# Editing an antibody Fv against the serine/threonine-protein kinase RsbW

The target, RsbW from Desulfovibrionales: MIEVVRVTVAPRKELVVVVNAGLEGLCRLMDYPDDTSIRLQLATEEVFLYVVNTIRTTKMNADITVRFRHHARSFQIVIEYPGIRGPLDHYLRLGHLHLLQVKTFETLGLCLANHILDSLNAQYWPQEGVNSYILSLNAPNA

The starting antibody Fv: VH: QVQLQESGPGLVKPSETLSLTCSISGVSVSEEYWSWIRQSPGKGLEWIGYINDDGRTNYNPSLKSRLTISVDTSKNQFSLKITSVTAADTAVYYCASQAFDSINDVEYWGQGTPVTVSS VL: EIVLTQSPATLSVSPGGRASLSCRASQSVYDDLSWYQQKPGQAPRLVIYGVSHRATDISPRFSGSRSGTDFNLTISRMQSGDFAVYFCQQSYDPARTFGQGTKLEIK

In silico complex, binder last:
Amino acid sequence: MIEVVRVTVAPRKELVVVVNAGLEGLCRLMDYPDDTSIRLQLATEEVFLYVVNTIRTTKMNADITVRFRHHARSFQIVIEYPGIRGPLDHYLRLGHLHLLQVKTFETLGLCLANHILDSLNAQYWPQEGVNSYILSLNAPNA
Amino acid sequence: QVQLQESGPGLVKPSETLSLTCSISGVSVSEEYWSWIRQSPGKGLEWIGYINDDGRTNYNPSLKSRLTISVDTSKNQFSLKITSVTAADTAVYYCASQAFDSINDVEYWGQGTPVTVSS
Amino acid sequence: EIVLTQSPATLSVSPGGRASLSCRASQSVYDDLSWYQQKPGQAPRLVIYGVSHRATDISPRFSGSRSGTDFNLTISRMQSGDFAVYFCQQSYDPARTFGQGTKLEIK
Repeated sequence: MIEVVRVTVAPRKELVVVVNAGLEGLCRLMDYPDDTSIRLQLATEEVFLYVVNTIRTTKMNADITVRFRHHARSFQIVIEYPGIRGPLDHYLRLGHLHLLQVKTFETLGLCLANHILDSLNAQYWPQEGVNSYILSLNAPNA
Repeated sequence: QVQLQESGPGLVKPSETLSLTCSISGVSVSEEYWSWIRQSPGKGLEWIGYINDDGRTNYNPSLKSRLTISVDTSKNQFSLKITSVTAADTAVYYCASQAFDSINDVEYWGQGTPVTVSS
Repeated sequence: EIVLTQSPATLSVSPGGRASLSCRASQSVYDDLSWYQQKPGQAPRLVIYGVSHRATDISPRFSGSRSGTDFNLTISRMQSGDFAVYFCQQSYDPARTFGQGTKLEIK
């Protein structure tokens, strides 16, 4: 994957607008269909808001880094924050969220993101102390 | 197709450094997560660690202090180093890639390369 | 460290029979449990991931299940190519671990 944009923002819900403005601009540069751009922005928003809420409820002092990456026909958004391992990590690590087991607003948003992406994964990096959420879409021009 | 091939010395002296390279074809080393796994008669299968395309690593805690995994994008390779080896490091070493739809599972394996630690 | 204990160590099954292999985790790993098959002289091969999802080109004769920290691999209508060593593996903990293996041999 080649990283083309990296942005670091405070853990504030309204800052998703800055992230999605960058994403929309990048989708235009890559000549992605408007439907693809909207799907990526919706998924990014849901995961970003989940991360903001996680940082706030665990009272961490962390900024959120969003990275836009691509290679060949794949597009990837990585949303990262430093801290302890995230509380819903195992749902994301499965690559499958079971809707019947998910009843909170935050987890419903993650289910939507997972549905509209090719994959939504979580990875904790113990050496760096970083949570990474990887949003992937293959063949975005299709 | 994706193919992985381990290479390196088959014999390493105690206290020295074990160094292996995995050559990748069919996909770029920048596209996947890459793992080292070893298998010994006494311990069975043992996960060594994995590296993503950014150079981030998760290491087996029992090996962490002696362990380095790195990527060489120019050669389309990734490597393993284990310092201060003992007879306990004698094993068949596999390089491997992660599955696309579950980055926690191994999809492609190399053929394995035996390494013996002996005087 | 999460320990995976497989049983039995060896299982003898007649061709056409059914095999059931057990793997018990020392603590919850949720559904982060996979099964690998290894034939003599070969690398392991992914068979089942996420407890019950078959890997690419794996026959529907292979199925997996979970009850709490107990996991099972079931192989129905055993064929000659199914006689191998099987390992379970957890990936919930970044420090991933394997079970010790179950050898599935012809009766």

In the starting model, the VH loops lay across target strands carrying Arg67, Arg69, Glu80, Gln123 and Trp125, while VL met a helical stretch around His90 and Arg93. Binder residues are marked VH or VL throughout, and unmarked residues are the target's. Numbering is sequential along each chain.

All structures and binding effects described here, however plausible, were computed rather than measured. Each candidate was made from, and compared with, the best design up to that point, called the parent sequence.

## 1. VH p.Tyr33Val and VL p.Asp32Asn

VH Tyr33 had rested against Trp125, and VL Asp32 had formed a salt bridge with Arg93. With valine and asparagine in their places, predicted affinity stayed about level with the parent sequence. VH Val33 made no steady contact, while VL Asn32 hydrogen-bonded to the His90 backbone, perhaps offsetting some of the loss. Neither edit was kept.

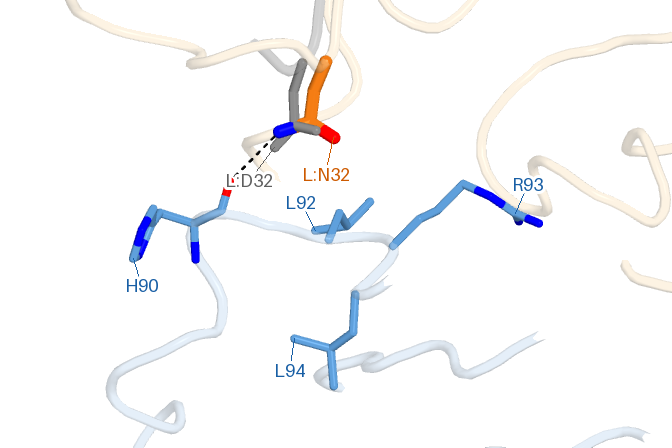
VL p.Asp32Asn is shown with the old side chain gray, the new one orange, and target His90, Leu92, Arg93 and Leu94 blue. In every panel, a dashed line is a polar contact in that particular model; the text goes by what most predictions agree on, which may be fewer bonds.

## 2. VH p.Ile103Gln

This edit put a polar amide in place of a CDR-H3 isoleucine that had leaned on Asn121. Predicted affinity stayed about the same, and the edit was dropped. The glutamine found no lasting partner, suggesting that the original contact contributed little.

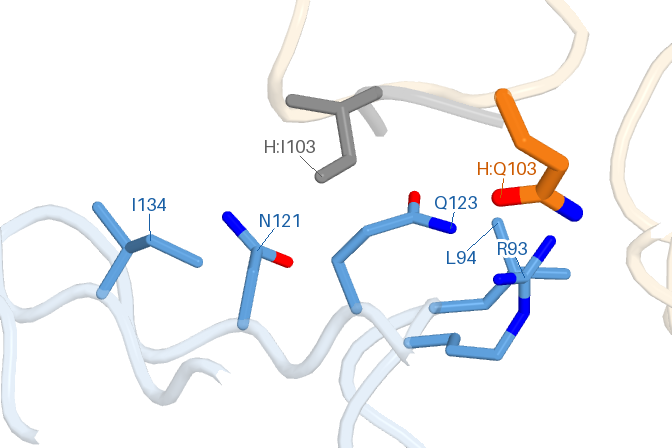
VH p.Ile103Gln is shown with target Arg93, Asn121 and Gln123.

## 3. VH p.Asn104Asp

VH Asn104 had lain against Arg93 and hydrogen-bonded to it. Aspartate here was a probable wash for predicted binding and was not retained. It formed a salt bridge with Arg93, but the cost of stripping water from a carboxylate may have cancelled the benefit.

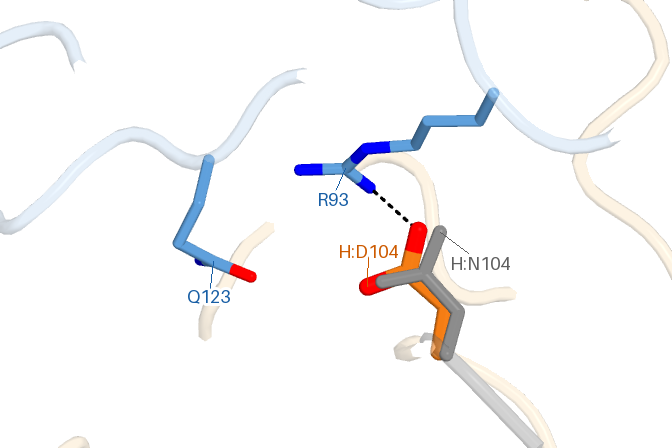
VH p.Asn104Asp is shown with target Arg93 and Gln123.

## 4. VH p.Asp53Thr

Threonine replaced a CDR-H2 aspartate that had formed a salt bridge with Arg69. The candidate showed greatly reduced binding in the prediction and was discarded. No reliable bound arrangement emerged, so new contacts could not be read. Loss of the charge pair was the likely cause.

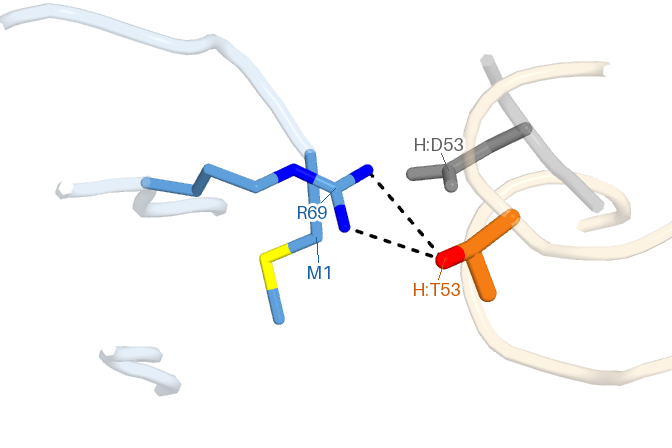
VH p.Asp53Thr is shown with target Met1 and Arg69.

## 5. VH p.Asp54Glu

This edit lengthened an acid that had paired with both Arg67 and Arg69. The candidate's predicted affinity rose above that of the parent sequence, and the edit was carried forward.

VH Glu54 kept the Arg67 salt bridge and lay against Arg69, although it approached the like charge of Glu3. Elsewhere, VH Arg56 gained a salt bridge with Glu128, and VL Arg96 no longer sat close to Arg93. The extra methylene may have let the charges across the interface settle at better distances.

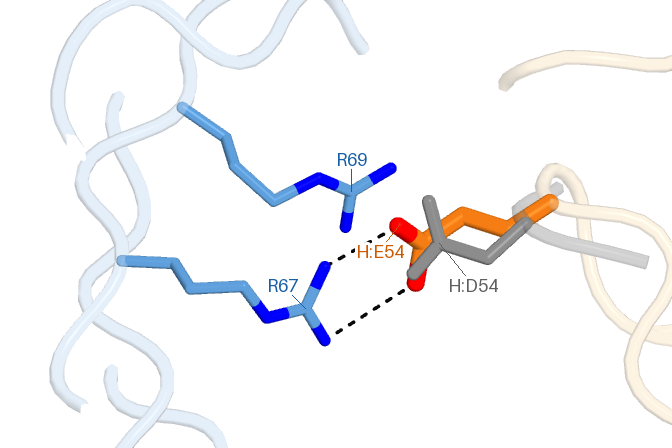
VH p.Asp54Glu is shown with target Arg67 and Arg69.

## 6. VH p.Asn104Tyr

An aromatic ring replaced the amide that had hydrogen-bonded to Arg93. Predicted affinity was essentially unchanged, so asparagine stayed. The tyrosine rested on Arg93 and hydrogen-bonded to the Ala122 backbone. As with aspartate, one interaction seemed to have been traded for another of similar worth.

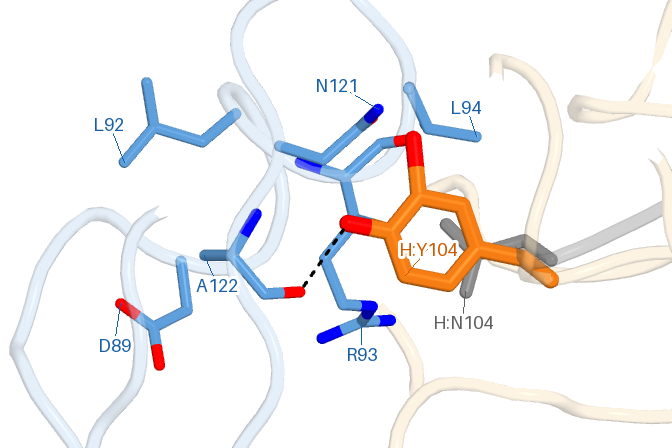
VH p.Asn104Tyr is shown with target Arg93, Asn121 and Ala122.

## 7. VH p.Arg56Leu and VH p.Phe100Leu

VH Arg56, though near the like-charged Arg67, had formed salt bridges with Glu80 and Glu128, lain against Trp125 and hydrogen-bonded to Ser132. VH Phe100 had only grazed Asn138. The two leucines brought a probable severe impairment of modelled binding and were rejected. The complex could not be placed with confidence. Losing the arginine's polar network was a plausible cause, but neither edit was tested alone.

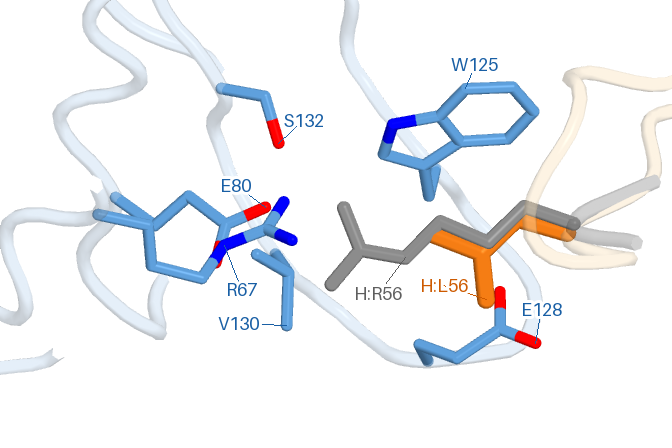
VH p.Arg56Leu is shown with target Glu80, Trp125, Glu128 and Ser132.

## 8. VH p.Arg56Tyr and VH p.Ser102Pro

Tyrosine replaced the same arginine, and proline replaced a serine that had brushed Asn121. This candidate showed sharply reduced predicted binding and was set aside. It too lacked a dependable bound model. Tyrosine can stack and hydrogen-bond but, like leucine, offers Glu80 no positive charge. That shared loss pointed to VH Arg56, although proline might also have distorted CDR-H3.

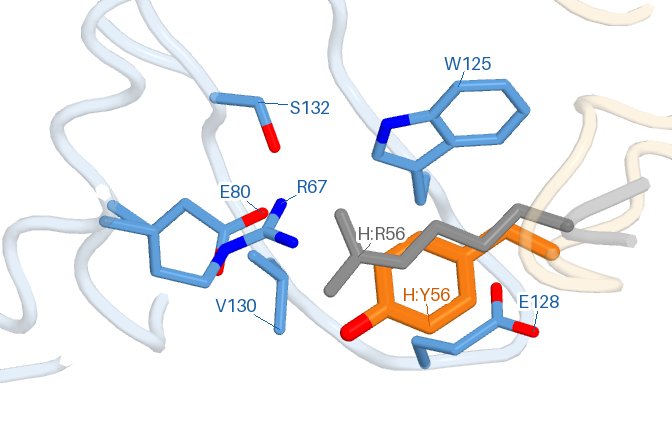
VH p.Arg56Tyr is shown with target Glu80, Trp125, Glu128 and Ser132.

## 9. VH p.Ser30Arg

VH Ser30 had shared a backbone-to-backbone hydrogen bond with Met1. The arginine candidate's computed affinity remained about level with the parent sequence, which was retained. The new residue lay against His71 and the Met1 bond disappeared, apparently an even exchange.

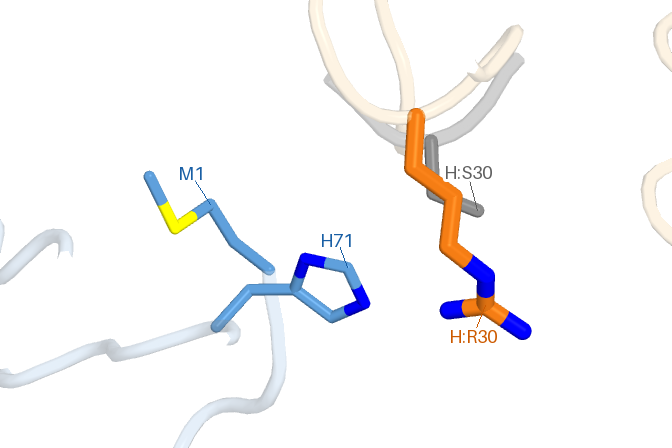
VH p.Ser30Arg is shown with target Met1 and His71.

## 10. VH p.Asn58Thr

Threonine replaced an asparagine that had touched Trp125 and Pro126. Predicted affinity held steady, and the edit was not adopted. The branched side chain kept only the Pro126 contact, and neighbouring VH Thr57 lost its hydrogen bond to Gln127, suggesting some tolerance along this target loop.

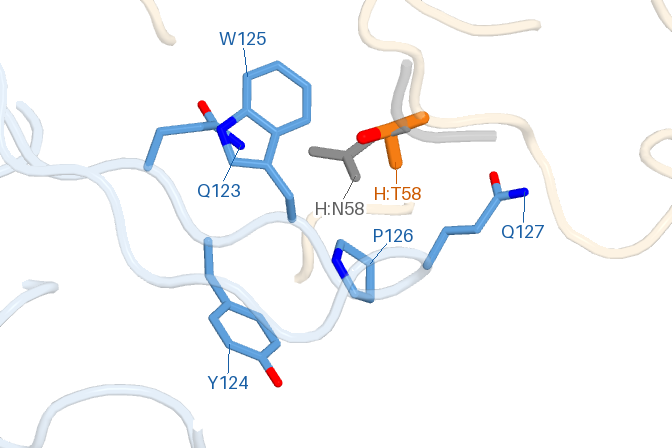
VH p.Asn58Thr is shown with target Trp125, Pro126 and Gln127.

## 11. VL p.Gly50Leu and VL p.Pro94Trp

Both edits added bulk, where VL Gly50 had scarcely reached His96 and VL Pro94 had rested on Pro126. The pair was a probable wash in the prediction and was not kept. VL Leu50 contacted Leu94 and His96, while VL Trp94 lay against Arg85 and Pro126. The contacts did not explain why this added packing brought no gain.

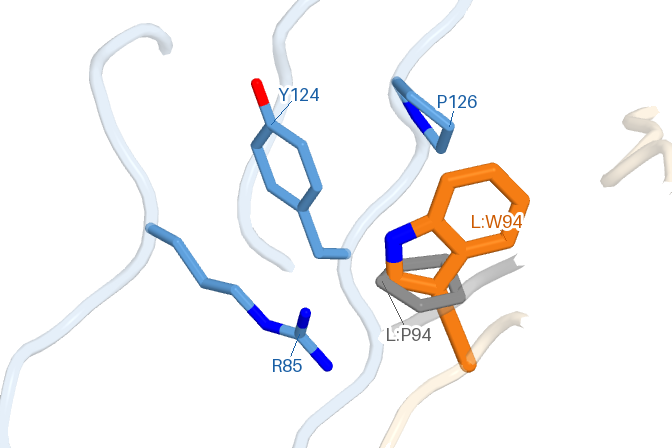
VL p.Pro94Trp is shown with target Arg85, Tyr124 and Pro126.

## 12. VL p.Tyr92Met and VL p.Asp93Glu

In CDR-L3, VL Tyr92 had leaned on His90 and hydrogen-bonded through its backbone to Arg85, which VL Asp93 had only grazed. The candidate showed improved predicted binding and became the parent sequence.

VL Met92 kept the His90 contact, and VL Glu93 had no steady partner. Hydrogen bonds appeared between VH Asn58 and the Tyr124 backbone and between VL Tyr30 and Tyr91, while VH Arg56 lost its Glu128 salt bridge. The gain may have come from a reseating of the Fv, and neither edit could be credited alone.

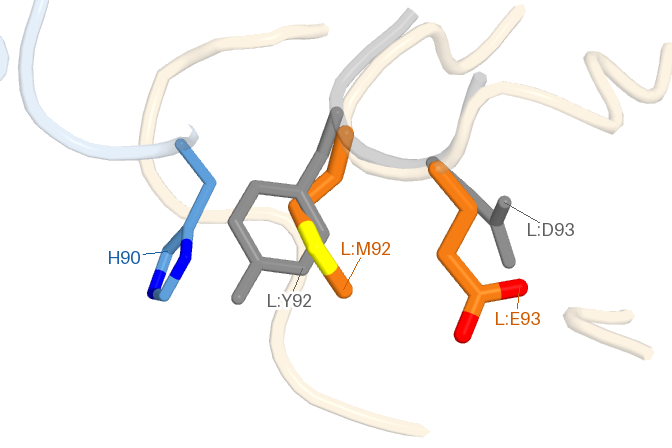
VL p.Tyr92Met and VL p.Asp93Glu are shown with target His90, the old binder overlaid on the new pose.

## 13. VH p.Tyr33Ser and VL p.Asp31Thr

VH Tyr33 had lain against Trp125, while VL Asp31 had lightly touched His96 and His98. Together the edits were a probable impairment of computed binding and were dropped. VL Thr31 hydrogen-bonded to His96, but VH Ser33 made no stable contact and VH Asn58 lost its bond to Tyr124. Valine at VH position 33 had also given up Trp125, in a candidate that held level, so that loss alone seemed insufficient to explain the decline.

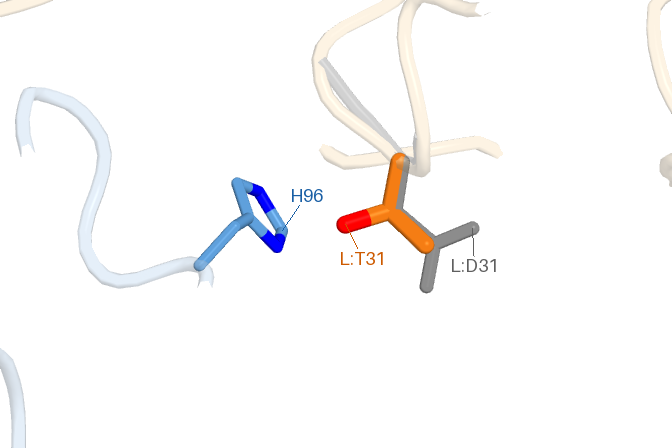
VL p.Asp31Thr is shown with target His96, the old binder overlaid on the new pose.

## 14. VH p.Asp53Ser

Serine replaced the aspartate paired with Arg69. Predicted affinity sank far below that of the parent sequence, and the edit was rejected. No trustworthy complex was obtained. Because unbranched serine fared like threonine, the missing negative charge was a likelier explanation than crowding.

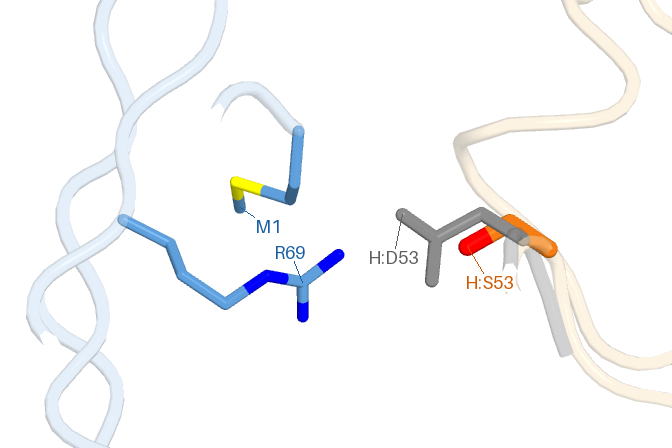
VH p.Asp53Ser is shown with target Met1 and Arg69.

## 15. VH p.Tyr59Gln and VL p.Asp31Gly

VH Tyr59 had made no steady target contact, and VL Asp31 had skimmed His96 and His98. Predicted affinity went up, and both edits were carried forward. VH Gln59 just reached Gln127, and VL Gly31 had no lasting partner. VH Tyr33 gained packing against Gln123, while VH Glu31 lost hold of His71 and VL Tyr30 lost its bond to Tyr91. These contacts did not clearly explain the gain.

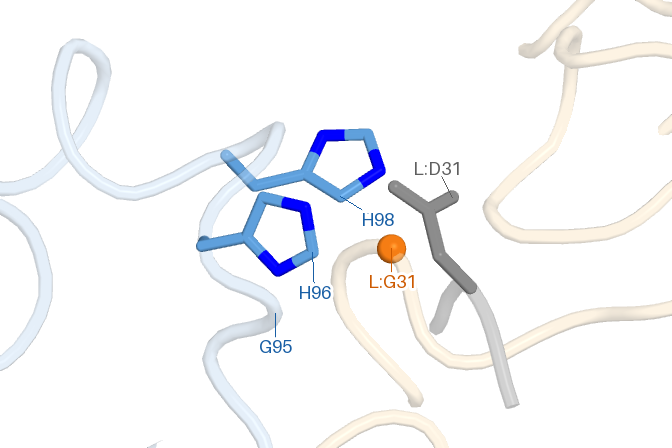
VL p.Asp31Gly is shown with target Gly95, His96 and His98.

## 16. VL p.Ser91Arg

Arginine replaced a CDR-L3 serine whose backbone had hydrogen-bonded to Arg93. The edit was a probable improvement in modelled binding and was kept. VL Arg91 made only glancing contact with Arg93, so direct interactions did not account for the result.

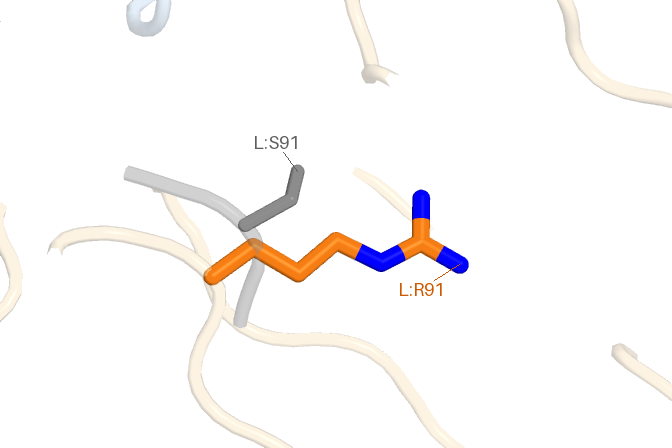
VL p.Ser91Arg is shown with no target residue close enough to be drawn.

## The resulting design and the target's preferences

Candidate 16 was the best overall, with predicted binding far better than at the start. It carried p.Asp54Glu and p.Tyr59Gln in VH, and p.Asp31Gly, p.Ser91Arg, p.Tyr92Met and p.Asp93Glu in VL.

The final sequence: VH: QVQLQESGPGLVKPSETLSLTCSISGVSVSEEYWSWIRQSPGKGLEWIGYINDEGRTNQNPSLKSRLTISVDTSKNQFSLKITSVTAADTAVYYCASQAFDSINDVEYWGQGTPVTVSS VL: EIVLTQSPATLSVSPGGRASLSCRASQSVYGDLSWYQQKPGQAPRLVIYGVSHRATDISPRFSGSRSGTDFNLTISRMQSGDFAVYFCQQRMEPARTFGQGTKLEIK

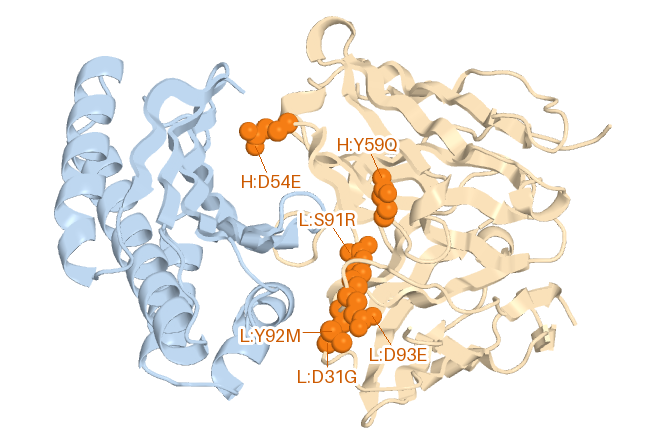
The final complex is shown with the target pale blue, the binder pale orange, and side chains that differ from the start as orange spheres.

Above all, the predictions favored a CDR-H2 that matched the charges on the target's strands: aspartate at VH 53 for Arg69, glutamate at VH 54 for Arg67, and probably arginine at VH 56 for Glu80, Trp125 and Ser132. VH Tyr50 and VH Asn52 completed the packing around Trp125, though neither was varied. In VL, they favored arginine at 91, methionine at 92 together with glutamate at 93, and glycine at 31 together with VH Gln59, for less evident reasons.

The predictions argued against neutral replacements at VH 53 and probably VH 56, and against combining VH Ser33 with VL Thr31. Extra bulk at VL 50 and 94, or a new salt bridge from VH 104, added contacts without improving expected affinity.